# Nanobody substitutions against a MarR family protein

The target was a MarR family protein from Virgisporangium aurantiacum.

Target sequence: MMSRRRRFAVTWRGPLGVARVLRQPPLPAGQLRAMVLAHLRAHPGLDFSPAEVARVLGRPGSRGAIINICKQLVRDGLAVRTQDRPQRFRAAI

Starting nanobody, numbered sequentially along the chain: QVQLQESGGGLVQAGGSLRLSCAASGTIFRLINMGWYRQAPGKEREFVAAISSRGRTRYADSVKGRFTISRDNAKNTVYLQMNSLKPEDTAVYYCAVDLYDRVTGIVKTYWGQGTQVTVSS

In silico complex, binder last:
Amino acid sequence: MMSRRRRFAVTWRGPLGVARVLRQPPLPAGQLRAMVLAHLRAHPGLDFSPAEVARVLGRPGSRGAIINICKQLVRDGLAVRTQDRPQRFRAAI
Amino acid sequence: QVQLQESGGGLVQAGGSLRLSCAASGTIFRLINMGWYRQAPGKEREFVAAISSRGRTRYADSVKGRFTISRDNAKNTVYLQMNSLKPEDTAVYYCAVDLYDRVTGIVKTYWGQGTQVTVSS
Repeated sequence: MMSRRRRFAVTWRGPLGVARVLRQPPLPAGQLRAMVLAHLRAHPGLDFSPAEVARVLGRPGSRGAIINICKQLVRDGLAVRTQDRPQRFRAAI
Repeated sequence: QVQLQESGGGLVQAGGSLRLSCAASGTIFRLINMGWYRQAPGKEREFVAAISSRGRTRYADSVKGRFTISRDNAKNTVYLQMNSLKPEDTAVYYCAVDLYDRVTGIVKTYWGQGTQVTVSS
């Protein structure tokens, strides 16, 4: 996990001596997958990297899960990979 | 090269019907999934309907019960029958196909040039 930055507490401190890395709680089973699929389907003219999807959904700490979800969606025929380096995904037709 | 040509658009009164066609060439038609999308001025392109190579269909909620997608493999053509048209259906309608590149494993989406549908109130 991480980096940078996420998903376990990181002990960086700012000028006030406060360490702040927040890991978002897991969503109910299948909810993140539904959110990813809905986002891709809402923008059928565009592809996205998992990092971009994480940012749009307000869940930057879920990038690893979103990578796996995108792979699942491709395996299930619901998304396609449109670029390899970096990986980008779009809703399947 | 894959080419998609839409036709059948036009001006119609609300409550009316139109049938769009999308002729495909440059690919093995019976093996492809095809879809219809639409774009109104100032808006993002949105999904309308899709049909798989096996004939399974999928629809946007806004068109379910009013639009029917079908395919004719002998004519290499996908159709969109649009009934009970509403002014909010006014848009340029595009057909699309996803083609898998067996060498790279990457899908490329091809779009037609579009056909205008205008529904007057």

All structures and binding outcomes here were computed predictions, and none was measured in an experiment.

## 1. Position 98

Serine in place of the binder's Asp98, in CDR3, ranked far lower than the starting design, which remained the running best. The aspartate had packed against target Ile93 and hydrogen-bonded to its backbone. With serine, the model could not place the nanobody reliably, suggesting that a small hydroxyl side chain was a poor stand-in for the carboxylate.

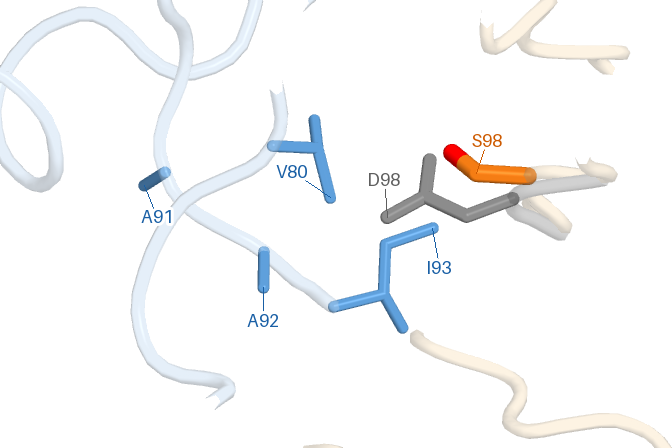
Serine in place of Asp98, overlaid on the earlier pose near target Val80 and Ala91 to Ile93, with the old side chain gray, the new one orange and target residues blue. Only one of the repeated predictions is pictured each time, with dashes for its possible hydrogen bonds; a bond that most other predictions lack is treated as absent in the text.

## 2. Position 50

With tryptophan in place of Ala50, in CDR2, predicted affinity was much lower than for the running best. The alanine's methyl group had rested against target Ile93, and the mutant had no dependable binding position. An indole ring probably needed more room than this close contact allowed.

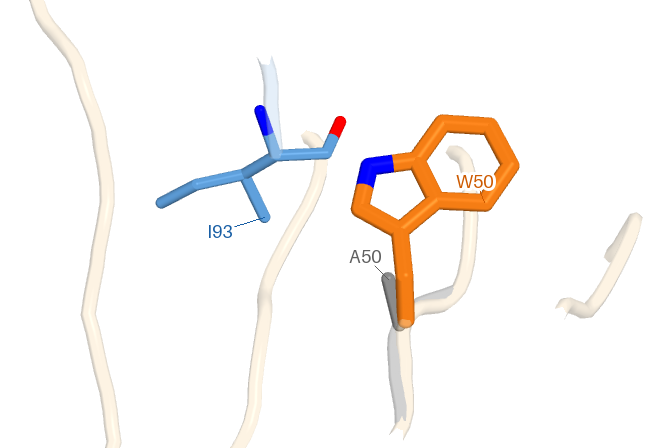
Tryptophan in place of Ala50, overlaid on the earlier pose beside target Ile93.

## 3. Position 107

Aspartate in place of Val107, in CDR3, was predicted to bind far worse. The valine had packed on Val80 in a target strand and formed a backbone-to-backbone hydrogen bond with target Arg81. The mutant's placement was uncertain, plausibly because a charged group lost favorable hydration beside the nonpolar Val80.

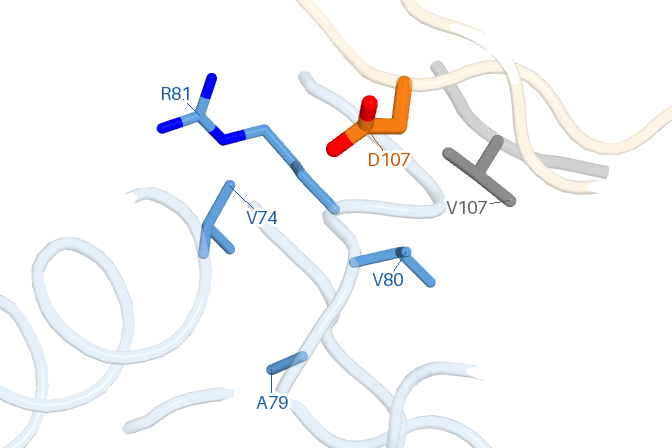
Aspartate in place of Val107, with target Val74, Ala79, Val80 and Arg81.

## 4. Positions 35 and 98

Valine in place of Gly35, together with asparagine in place of Asp98, ranked far below the running best. Gly35, in CDR1, had only grazed target Ile93, while Asp98 had bonded to its backbone. No convincing complex emerged. Added bulk at 35 or lost charge at 98 could have been responsible.

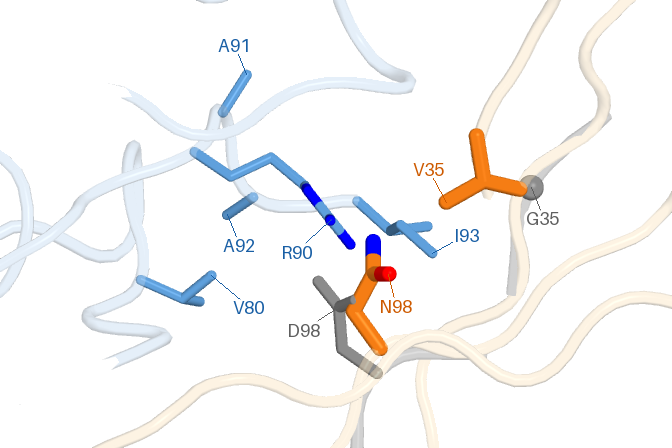
Valine in place of Gly35 and asparagine in place of Asp98, overlaid on the earlier pose near target Val80 and Arg90 to Ile93.

## 5. Positions 58 and 98

Combining lysine in place of Arg58 with glycine in place of Asp98 lowered predicted affinity sharply. Arg58, in CDR2, had packed on the target's helical Arg41 despite their like charges, and hydrogen-bonded to the backbone of target Ala92. Lysine kept that positive charge, while glycine removed the side chain that had met target Ile93. The mutant's pose was unreliable, and the two effects were not separated.

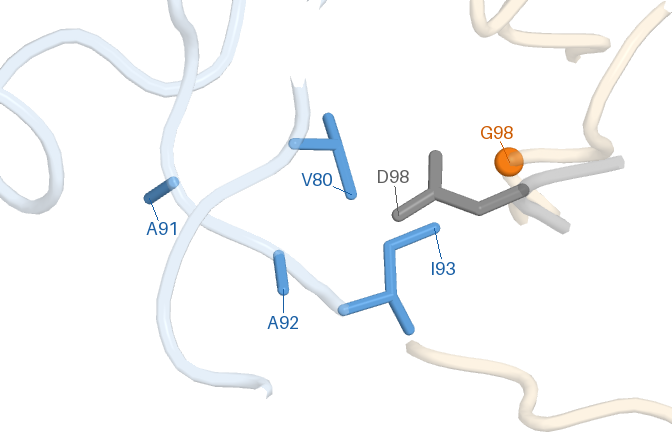
Glycine in place of Asp98, overlaid on the earlier pose near target Val80 and Ala91 to Ile93.

## 6. Positions 50 and 107

A mutant with tyrosine in place of Ala50 and aspartate in place of Val107 was predicted to bind much worse. The original residues had packed on target Ile93 and Val80, respectively, and no clear binding mode replaced those contacts. Because the aspartate had already caused a large drop alone, this said little about tyrosine.

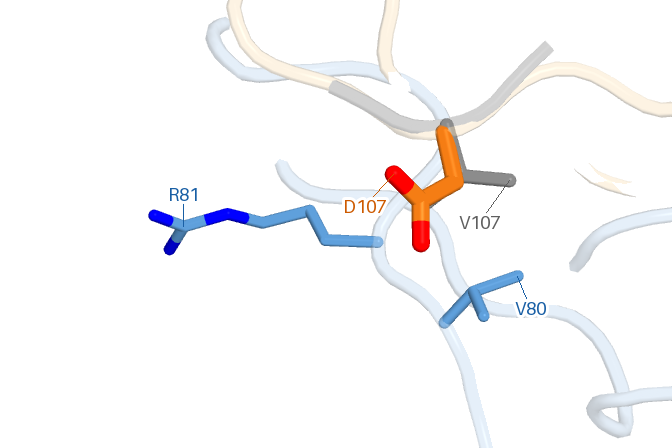
Aspartate in place of Val107, overlaid on the earlier pose beside target Val80 and Arg81.

## 7. Position 98

On its own, glycine in place of Asp98 ranked far lower than the running best, and its docking was uncertain. Glycine offered no side chain to meet target Ile93 and probably loosened CDR3. This substitution was enough to account for the drop in mutant 5, leaving the effect of lysine at 58 unknown.

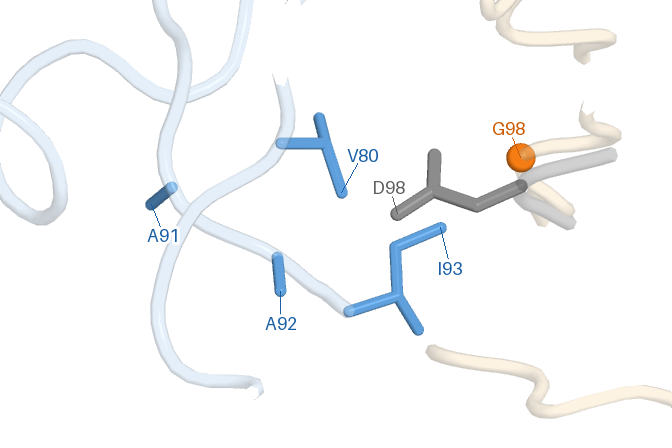
Glycine in place of Asp98, overlaid on the earlier pose with target Val80, Ala91, Ala92 and Ile93.

## 8. Positions 58 and 106

Predicted affinity fell steeply with valine in place of Arg58 and serine in place of Ile106. In CDR3, Ile106 had lain along target Arg81, Thr82, Gln83 and Asp84, a stretch that serine was probably too small to cover. Valine could not reproduce the arginine's hydrogen bond to target Ala92. Either loss might have left the complex so poorly defined.

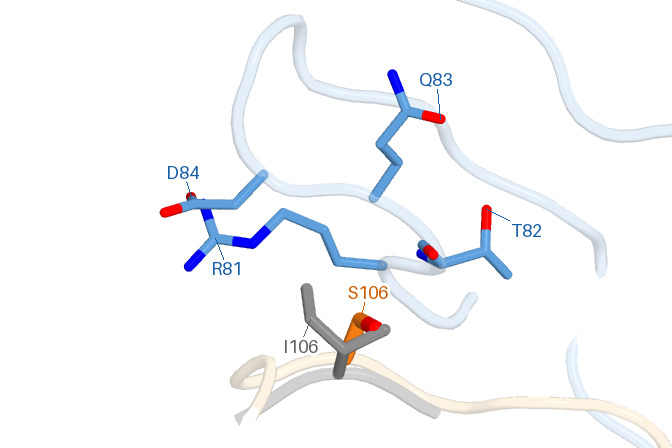
Serine in place of Ile106, overlaid on the earlier pose along target Arg81 to Asp84.

## 9. Position 35

Phenylalanine in place of Gly35 ranked lower than the running best, a plain decline though milder than the earlier ones. The glycine had made only glancing contact with target Ile93, and the mutant could not be positioned with confidence. The ring may have crowded that residue or neighboring binder side chains.

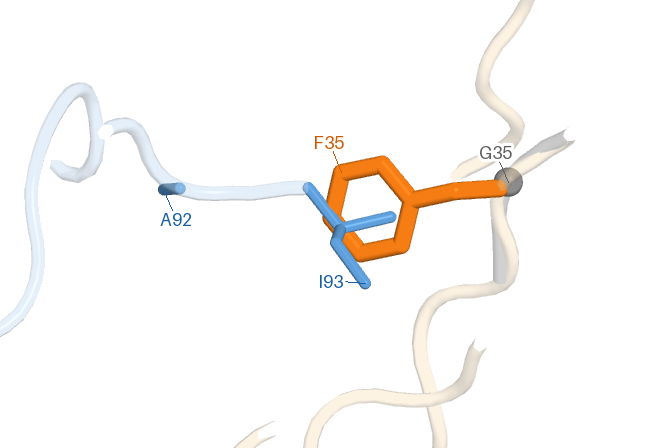
Phenylalanine in place of Gly35, overlaid on the earlier pose near target Ala92 and Ile93.

## 10. Positions 106 and 107

With valine in place of Ile106 and arginine in place of Val107, the nanobody was predicted to bind far worse. The original pair had covered the target from Val80 to Asp84, whereas the mutant lacked a credible pose. Valine shortened one side chain, and arginine brought a long, positive one near target Val80 and Arg81. Either could have disturbed the strand contact.

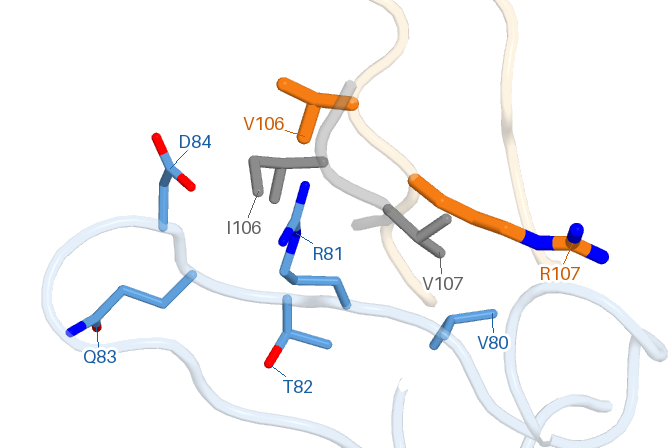
Valine in place of Ile106 and arginine in place of Val107, overlaid on the earlier pose along target Val80 to Asp84.

## 11. Position 98

Leucine in place of Asp98 gave much lower predicted affinity and no trustworthy complex. Leucine resembled aspartate in shape and might have packed on target Ile93, but it had neither charge nor side-chain hydrogen bonding. Together with the serine and glycine results, this suggested that the carboxylate itself mattered.

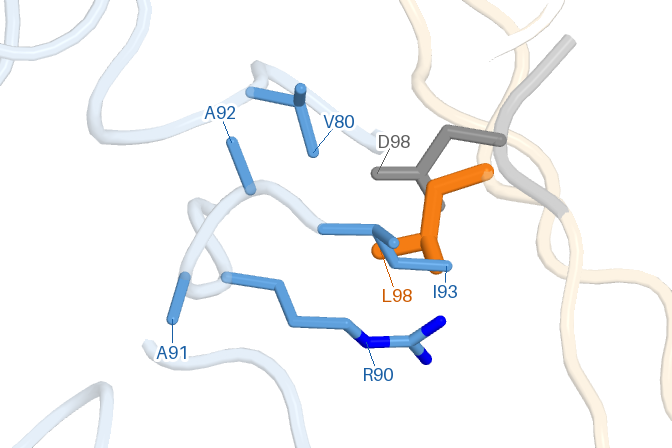
Leucine in place of Asp98, overlaid on the earlier pose near target Val80 and Arg90 to Ile93.

## 12. Position 107

Threonine in place of Val107 ranked far higher and became the running best. Like valine, it packed on target Val80 and kept the backbone hydrogen bond with target Arg81, so these contacts did not explain the gain. Threonine preserved the branched shape that suits strand pairing, and its hydroxyl may have suited a partly exposed site without the cost of aspartate's charge.

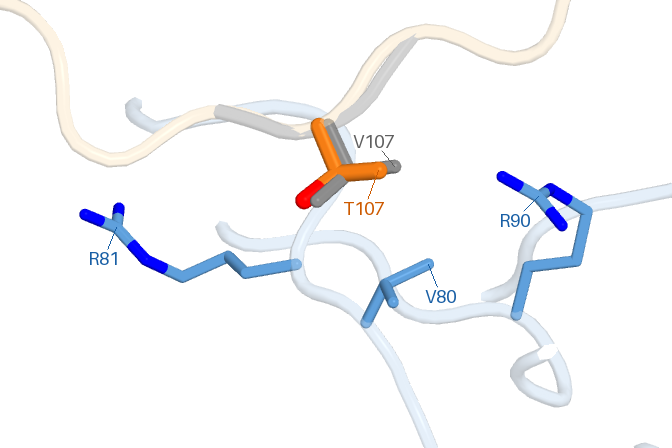
Threonine in place of Val107, with target Val80, Arg81 and Arg90.

## 13. Positions 58 and 97

Leucine in place of both Arg58 and Val97 was predicted to bind far worse than the new running best. In that design, Arg58 merely lay near the like-charged target Arg41, and Val97, in CDR3, brushed target Ile93. Removing the apparent repulsion might have been expected to help, yet the mutant's placement was doubtful. These slight contacts did not explain the drop or show which substitution caused it.

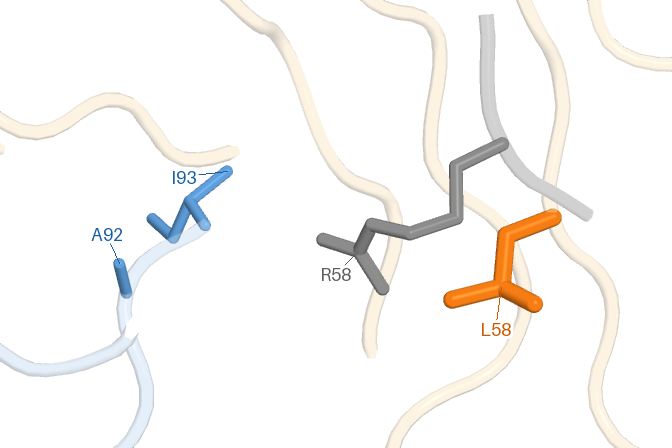
Leucine in place of Arg58, with target Ala92 and Ile93.

## 14. Position 109

Arginine in place of Thr109, in CDR3, ranked far below the running best. The threonine had hydrogen-bonded to Arg90 in a target strand. The substitution traded that partner for a like charge, and the model found no assured pose. With the rest of this loop unchanged, the longer side chain apparently did not make up for the loss.

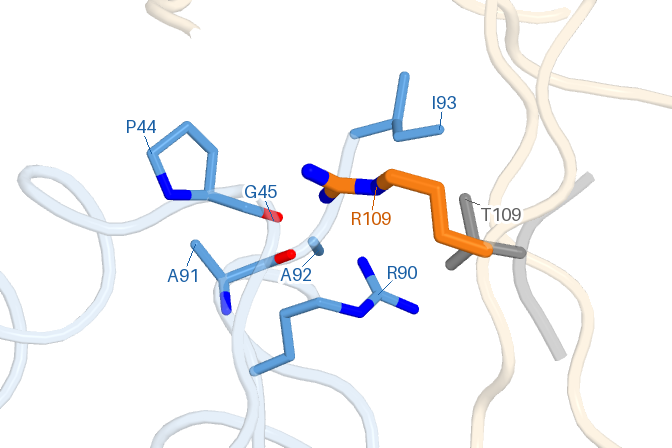
Arginine in place of Thr109, overlaid on the earlier pose near target Pro44, Gly45 and Arg90 to Ile93.

## 15. Positions 105 and 107

Isoleucine in place of Gly105, with arginine in place of Thr107, had far lower predicted affinity. Gly105, in CDR3, had lightly touched target Arg81, while Thr107 had bonded to that residue's backbone and packed on target Val80. The mutant's orientation was unresolved. Isoleucine may have restricted the loop, or arginine may have fitted poorly, but neither was tested alone.

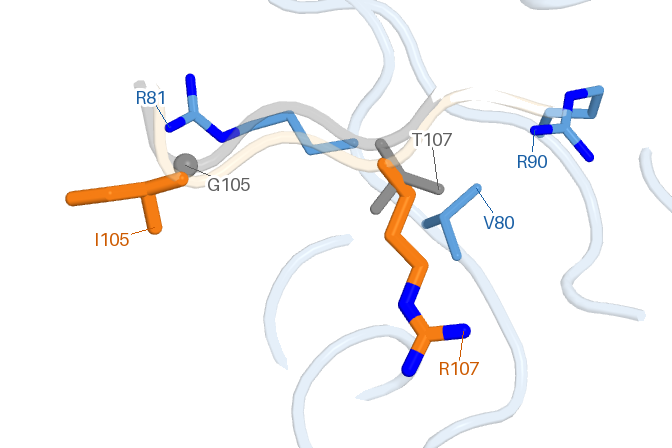
Isoleucine in place of Gly105 and arginine in place of Thr107, overlaid on the earlier pose near target Val80, Arg81 and Arg90.

## 16. Positions 106 and 109

The mutant with leucine in place of Ile106 and arginine in place of Thr109 was predicted to bind better, and both substitutions joined Thr107 in the running best. Leucine still packed on target Arg81, Thr82 and Gln83, but no longer on Asp84. Arg109 gave up the threonine's hydrogen bond to target Arg90, instead bonding to the backbones of target Pro44 and Ala91 and packing on Arg90 and Ile93, despite Arg90's like charge. Elsewhere, binder Tyr37 lost its packing on Ile93, and Asp98 lost its hydrogen bond to that residue.

Since the same arginine had ranked far lower alone, leucine may have let CDR3 settle so that Arg109 could reach its new partners. Leucine was never tested alone, so the gain belonged to the pair.

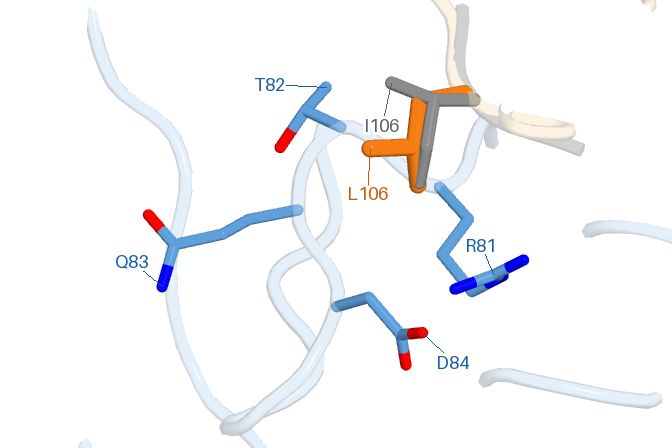
Leucine in place of Ile106, along target Arg81 to Asp84.

## 17. Positions 98 and 106

Asparagine in place of Asp98, plus phenylalanine in place of Leu106, ranked much lower than this running best. Asp98 had still packed on target Ile93, and Leu106 on target Arg81 to Gln83, but the mutant yielded no reliable arrangement. Asparagine removed a negative charge that may have balanced nearby arginines, and the ring may have been too bulky for the strand. Their contributions could not be distinguished.

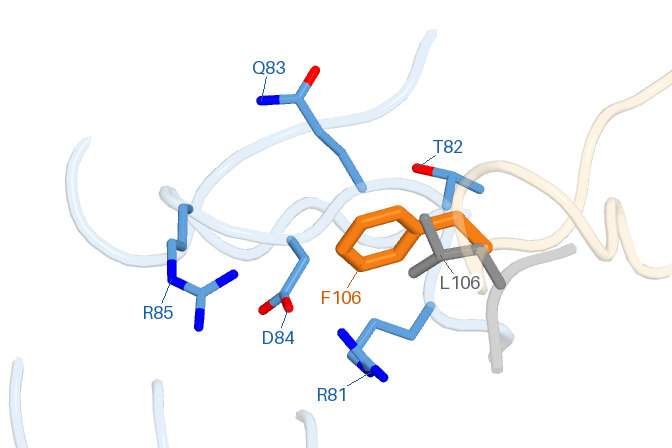
Phenylalanine in place of Leu106, overlaid on the earlier pose along target Arg81 to Arg85.

## 18. Positions 35 and 50

With aspartate in place of Gly35 and proline in place of Ala50, predicted affinity was far lower, and the running best stood. Gly35 had skimmed target Ile93 and Ala50 had packed on it, whereas the mutant's binding position was unclear. A charge beside that nonpolar side chain, or proline distorting a binder strand, could each have been the cause.

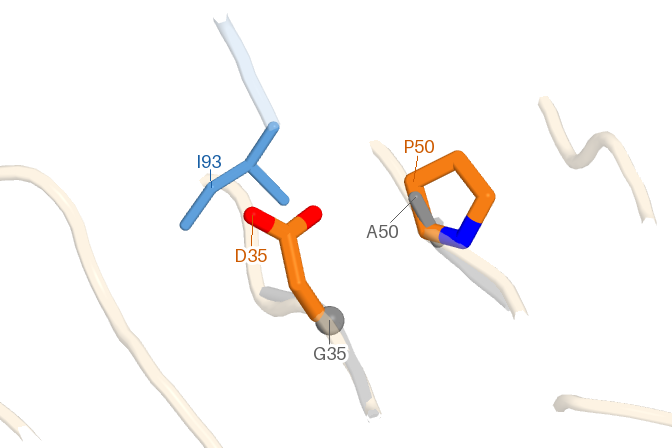
Aspartate in place of Gly35 and proline in place of Ala50, overlaid on the earlier pose beside target Ile93.

## The final design and the target's preferences

The best design overall was mutant 16, carrying Leu106, Thr107 and Arg109. It ranked far higher than the start, and its interface was predicted with confidence.

Final sequence: QVQLQESGGGLVQAGGSLRLSCAASGTIFRLINMGWYRQAPGKEREFVAAISSRGRTRYADSVKGRFTISRDNAKNTVYLQMNSLKPEDTAVYYCAVDLYDRVTGLTKRYWGQGTQVTVSS

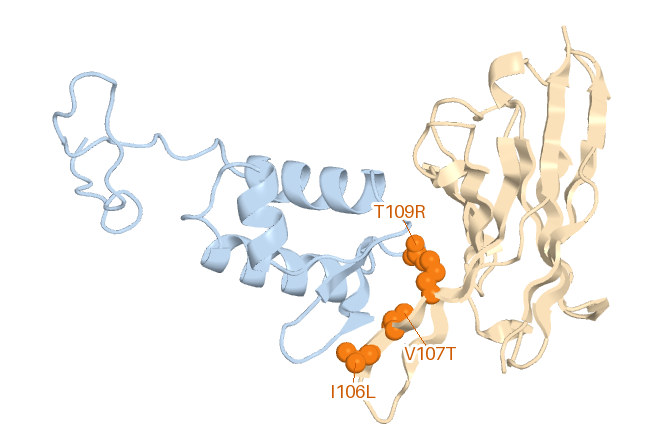
The whole final complex, with the target pale blue, the binder pale orange and the side chains that differ from the start as orange spheres.

The predictions favored a CDR3 lying along the target strand from Val80 to Gln83, with a backbone hydrogen bond to Arg81. That meant a small, branched, uncharged residue at binder position 107, preferably threonine, and a sizeable aliphatic one at 106. Arginine at 109 linked the target's Pro44 and Ala91 backbones, but was favored only alongside Leu106.

Around target Ile93, the predictions favored the small binder residues Gly35 and Ala50, together with Asp98. Every mutant that replaced Asp98 ranked far lower, although its hydrogen bond was absent from the final design. In the binder framework, Tyr37 packed on target Pro44 and Glu44 hydrogen-bonded to target His43, but neither was varied. Binder Arg58 stayed near target Arg41 and was never changed alone, so its preference remained open.

The predictions argued against bulky rings at 35 or 50, removal of the carboxylate at 98, a charge at 107, and arginine at 109 without its leucine partner.